Antibody Fv design against an HNHc domain containing protein

Target, an HNHc domain containing protein: MRAWREANRERSREHSREWRNKKLANASPEEEERIRQAERDKTKRNQDRVRREVFEAYGGFVCACCGETQPMFLSIDHINNDGAEERRSGKYGSSGTAFYLWLRKNAFPAGYQVLCMNCQVGKHRNGGVCPHQCKV

Starting heavy chain (HC) and light chain (LC) variable domains, each numbered sequentially: VH: EVKLLESGPGLVAPSESLSITCTISGFDLSDSSVSWIRQPPGKGLEWLGVIFPDDFILFNSLFKSRLSITRDNSKSQVFLEMDSLQTDDTAMYYCAKRSSDEYRIYWGQGTSVTVSS VL: EIVMTQSPKFMSTSIGDRVNITCKATQNIYNNLTWYQQKPGQSPQALIFLARRRFTGVPARFTGSGSGTDFTLTINNVKSEDLADYFCLQRAGGTSTFGSGTKLEIK

All structures and binding effects described here are computed predictions, with none measured.

1. HC F52R brings a large predicted loss in binding. In the template, the best design so far, HC Phe52 of CDR-H2 lies against the target's Glu53, Arg104 and Phe108. The arginine cannot be placed with confidence, so its contacts are unknown. Giving up an aromatic ring and introducing positive charge near target Arg104 could both be costly.

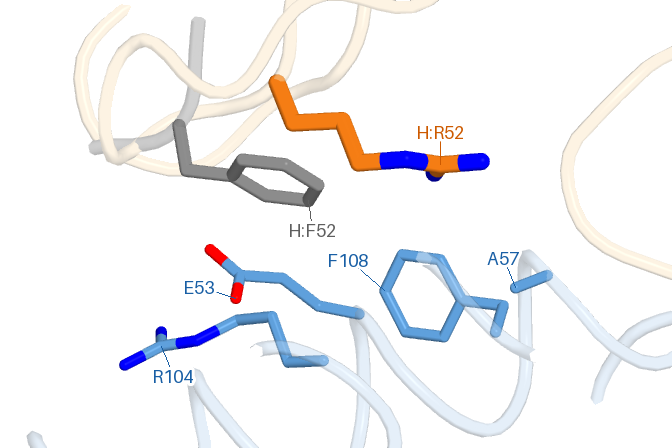
HC F52R with target Glu53, Ala57, Arg104 and Phe108, showing the old side chain in gray, the new one in orange and target residues in blue. In every panel, a dashed line is a polar contact in that particular model; some don't hold up in repeat predictions, and the text doesn't count them.

2. LC L50D leaves predicted binding essentially unchanged. The CDR-L2 leucine rests on target Ala64, which the aspartate only grazes. This small hydrophobic contact seems to contribute little, and the template stays as it is.

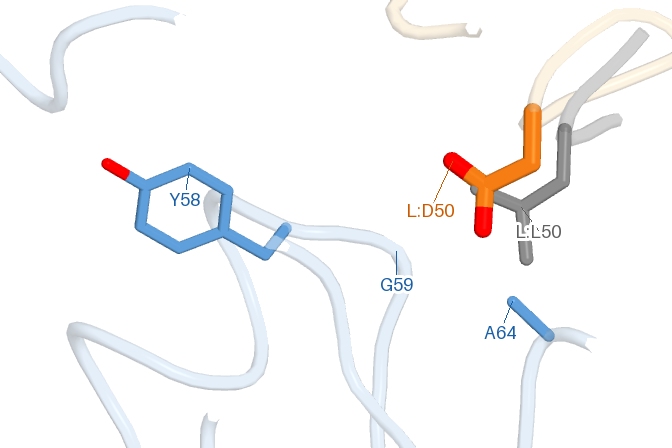
LC L50D beside target Tyr58, Gly59 and Ala64.

3. Together, HC F52Y and LC N32H give a predicted gain and become the new template. HC Tyr52 preserves the ring's contacts with target Glu53, Arg104 and Phe108. In CDR-L1, LC Asn32 only brushed target residues Ala110 to Tyr112, whereas histidine packs against target Gln113 and hydrogen bonds to it. That polar contact is a plausible source of the gain, though neither mutation is tested alone.

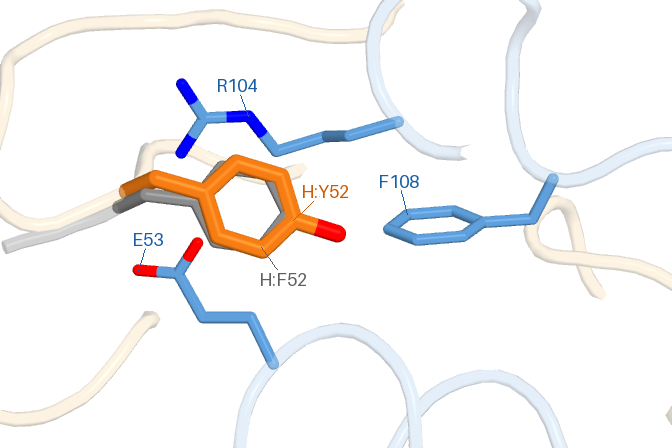
HC F52Y among target Glu53, Arg104 and Phe108.

4. With HC F56L, the result is a predicted loss. HC Phe56 in CDR-H2 lies along Arg104 and Lys105 of a target helix; leucine keeps Arg104 but trades Lys105 for Phe108. A broad aromatic face probably suits these long, basic side chains better than a branched aliphatic group does. The phenylalanine stays.

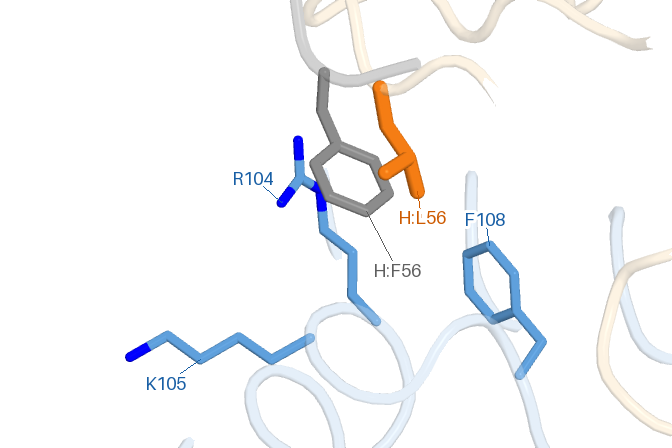
HC F56L near target Arg104, Lys105 and Phe108.

5. The candidate with HC L58G/R98G/E102R and LC H32Y shows a large predicted loss and is dropped. The glycines remove the packing of HC Leu58 on target Ala107 and Phe108, and of HC Arg98 on target Glu56. HC Glu102 in CDR-H3 scarcely reached target Gly59, and arginine finds no stable partner. LC Tyr32 exchanges the Gln113 contacts for packing on target Tyr58 and Tyr112 and a hydrogen bond to the Tyr112 backbone. The missing packing, perhaps with looser loops, is a likely cause, but the effects cannot be separated.

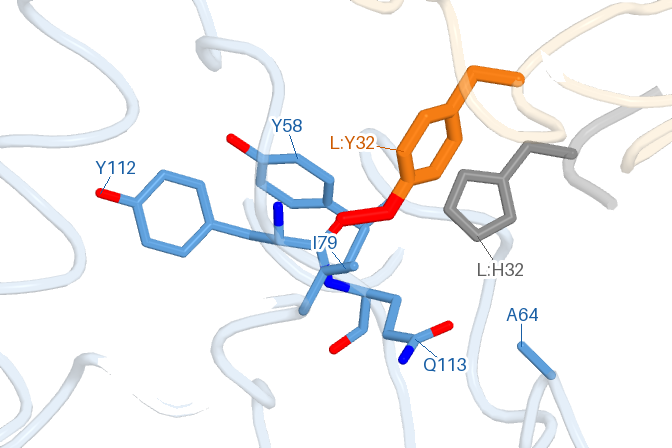
LC H32Y with target Tyr58, Ala64, Ile79, Tyr112 and Gln113.

6. A large predicted loss follows HC D54Y/L58M with LC L50Q/R91H. In CDR-H2, HC Asp54 had a salt bridge to target Arg104, while tyrosine leans on target Arg49. HC Met58 holds target Ala107 but lets go of Phe108. LC Gln50 still packs on target Ala64, and LC His91 in CDR-L3 loses the arginine's hydrogen bond to the target Glu56 backbone. The pose shifts, adding some contacts but separating HC Tyr52, Pro53 and Phe56 from target Arg104, Arg49 and Lys105, respectively. CDR-H2 appears to be unseated, although no single mutation can be blamed, and none is kept.

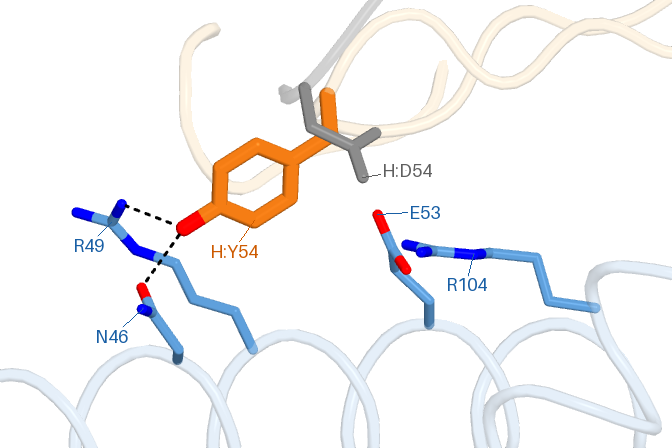
HC D54Y alongside target Asn46, Arg49, Glu53 and Arg104.

7. Combining HC Y52M/R98E/S99R with LC L50F produces a large predicted loss, so the template stands. HC Met52 retains target Phe108 but loses Glu53 and Arg104. HC Glu98 no longer touches target Glu56, whose charge may repel it. HC Arg99, replacing a serine that hardly met the target, bonds to the backbone of Glu56 and Ala57 and packs on Gly59. LC Phe50 spreads from target Ala64 onto Tyr58 and Gln113. The pose moves as well, bringing HC Asp54 into a salt bridge with target Arg49 but close to the like-charged Glu53. The new contacts apparently cannot offset the disruption.

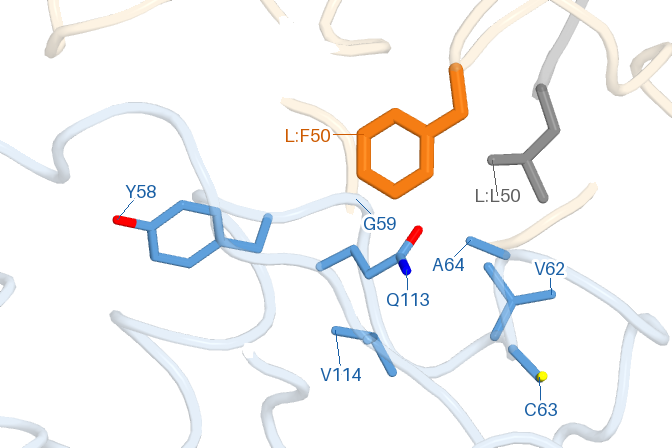
LC L50F with target Tyr58, Gly59, Ala64 and Gln113.

8. HC L58I makes no appreciable difference to predicted binding and is not adopted here. Like leucine, isoleucine at this CDR-H2 position covers Ala107 and Phe108 in a target loop, so the patch seems to accept either branching pattern.

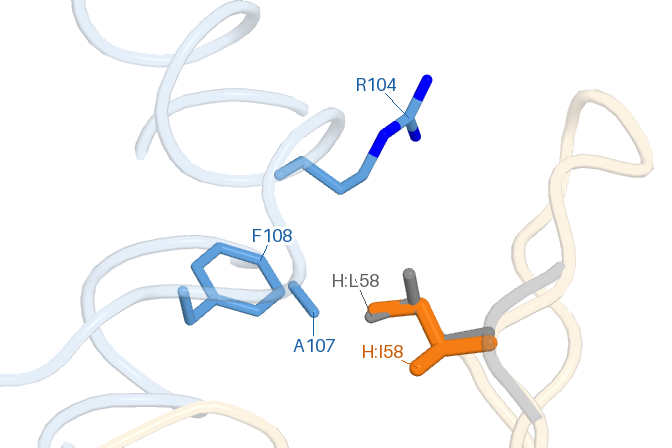
HC L58I next to target Arg104, Ala107 and Phe108.

9. Pairing HC F56V with LC R53Y leads to a predicted loss, and both are discarded. HC Val56 keeps target Arg104 but loses Lys105. In CDR-L2, LC Arg53 was hydrogen bonded to the target Cys66 backbone; tyrosine bonds to the backbone of Ala64 and Cys65 and packs on Ala64. LC His32 and Arg52 also pick up contacts. Since HC F56L was unfavorable by itself, losing that ring is the likelier cause.

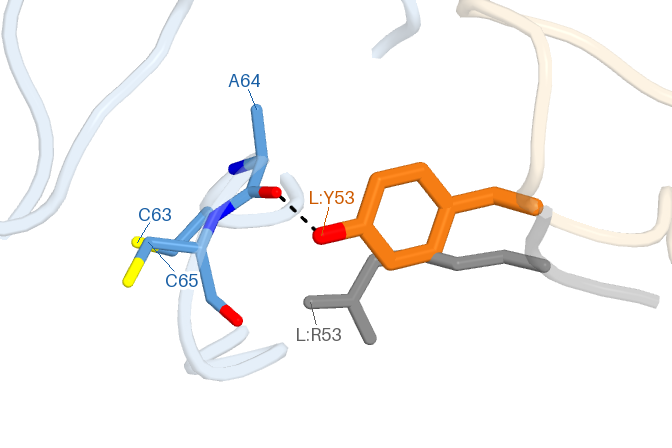
LC R53Y with target Cys63, Ala64 and Cys65, the old binder superimposed on the new pose.

10. HC L58I/D101E with LC N31K/R53F yields a predicted gain, and all four mutations enter the template. HC Ile58 packs as before, and LC Lys31 in CDR-L1 keeps the asparagine's hydrogen bond to the target Ala64 backbone. LC Phe53 swaps its Cys66 hydrogen bond for packing on target Val62 and Gly67. HC Asp101 in CDR-H3 only skimmed target Phe61, and glutamate sits near target Glu56, a like-charge pairing that hardly explains a gain. Elsewhere, HC Arg98, HC Tyr103 and LC His32 gain hydrogen bonds to the target backbone at Gly59, Phe61 and Tyr112, respectively. Better seating on the target's loops may be responsible, but only HC L58I was tried alone, and it was neutral.

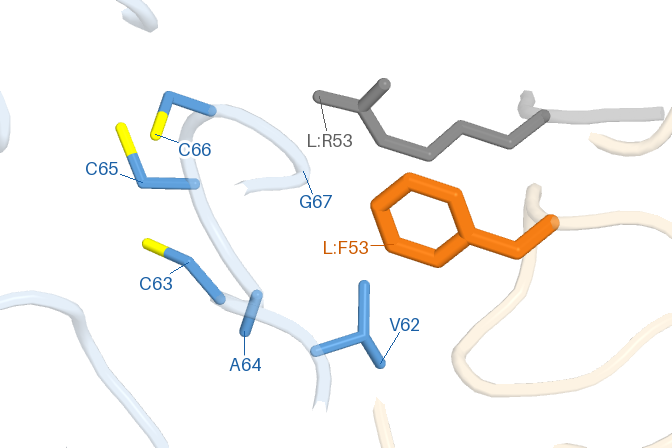
LC R53F against the target loop from Val62 to Gly67.

11. For HC D54S the outcome is a predicted gain, and the serine is carried forward. The salt bridge to target Arg104 gives way to a hydrogen bond, and HC Ser54 also bonds to target Glu53 through both side chain and backbone. HC Pro53 now packs on Glu53, and HC Ser33 in CDR-H1 bonds to target Glu56, although HC Tyr52 loses Arg104 and HC Ser100 loses its bond to Glu56. A small neutral hydroxyl can partner both an acid and a base, which probably lets the loop settle where aspartate would be repelled by Glu53.

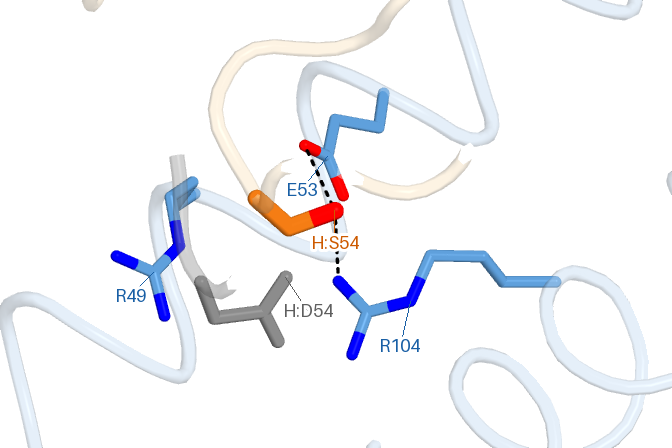
HC D54S with target Arg49, Glu53 and Arg104.

12. Predicted binding holds steady with LC R52K. Either basic side chain at this CDR-L2 position hydrogen bonds to the target Cys65 backbone, and LC Lys31 bonds to the Ala64 backbone in this model. The two donors look interchangeable, and the template keeps arginine.

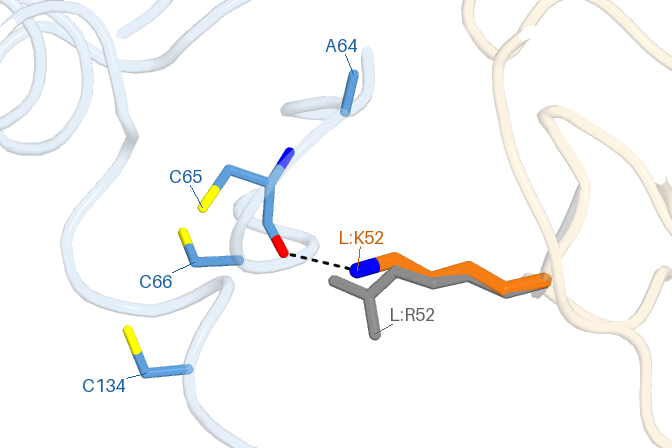
LC R52K near target Ala64, Cys65, Cys66 and Cys134.

13. HC R98S/S100D gives neither a predicted gain nor a loss, and is not retained. In CDR-H3, HC Ser98 gives up the arginine's bond to the target Gly59 backbone but still packs on Glu56 and now hydrogen bonds to it. HC Ser100 was marginal to the interface, and aspartate makes no lasting contact. LC Arg91 gains a salt bridge to Glu56 while HC Ser33 loses its backbone bond to it, so the exchanges may cancel.

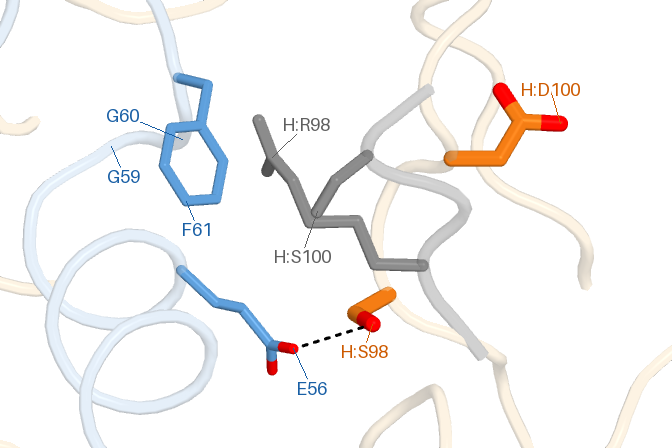
HC R98S/S100D with target Glu56, Gly59, Gly60 and Phe61.

14. HC R98T with LC G93T is also neutral in the prediction, leaving the template unchanged. HC Thr98 only grazes target Glu56 and lacks the Gly59 bond, and HC Tyr103 loses its packing on target Thr69. LC Thr93 in CDR-L3, like the glycine, merely skirts the target loop around Phe108. The contacts do not explain why these losses cost so little.

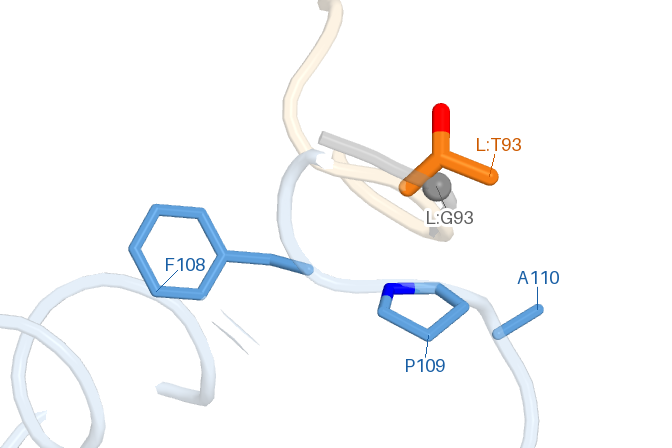
LC G93T beside target Phe108, Pro109 and Ala110.

The best design is candidate 11, which carries HC F52Y/D54S/L58I/D101E and LC N31K/N32H/R53F. It has a confidently modelled interface and a large predicted gain over the start.

Its sequence is: VH: EVKLLESGPGLVAPSESLSITCTISGFDLSDSSVSWIRQPPGKGLEWLGVIYPSDFIIFNSLFKSRLSITRDNSKSQVFLEMDSLQTDDTAMYYCAKRSSEEYRIYWGQGTSVTVSS VL: EIVMTQSPKFMSTSIGDRVNITCKATQNIYKHLTWYQQKPGQSPQALIFLARFRFTGVPARFTGSGSGTDFTLTINNVKSEDLADYFCLQRAGGTSTFGSGTKLEIK

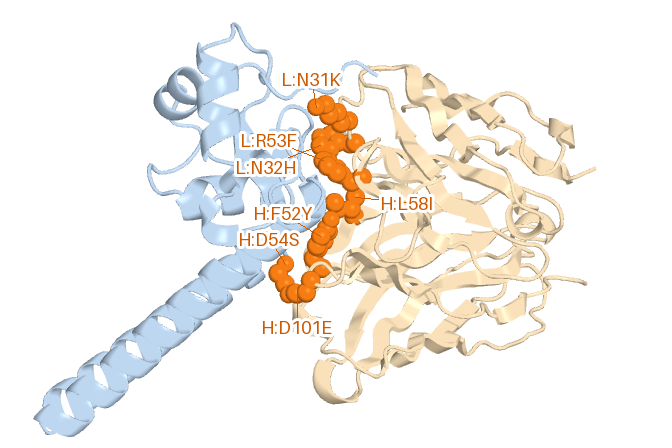
The whole final complex, with the target in pale blue, the binder in pale orange and side chains that differ from the start as orange spheres.

The predictions favor a CDR-H2 that covers the target's Glu53, Arg104, Ala107 and Phe108, with aromatic rings at HC 52 and 56, leucine or isoleucine at HC 58, and a small neutral hydrogen-bonding residue at HC 54. Target Glu56 takes polar partners, including HC Ser33. HC Arg98 also meets it, though serine or threonine is tolerated there in the pairs tried.

Along the target's loops, the favored design combines backbone hydrogen bonds with modest packing. HC Tyr103 bonds to Phe61, a basic residue at LC 52 to Cys65, and the backbones of LC Ala92 and Gly94 to Ala110 and Phe108. LC His32 engages the Tyr112 strand, LC Tyr30 covers Ile79, and LC Phe49 and Phe53 pack on the Val62 to Gly67 loop, while LC 50 appears permissive.

The clearest things to avoid, by these predictions, are arginine at HC 52 and a smaller aliphatic residue at HC 56. Methionine at HC 52, tyrosine at HC 54, glycine or methionine at HC 58, and glycine or glutamate at HC 98 are suspect too, although each appears only alongside other mutations.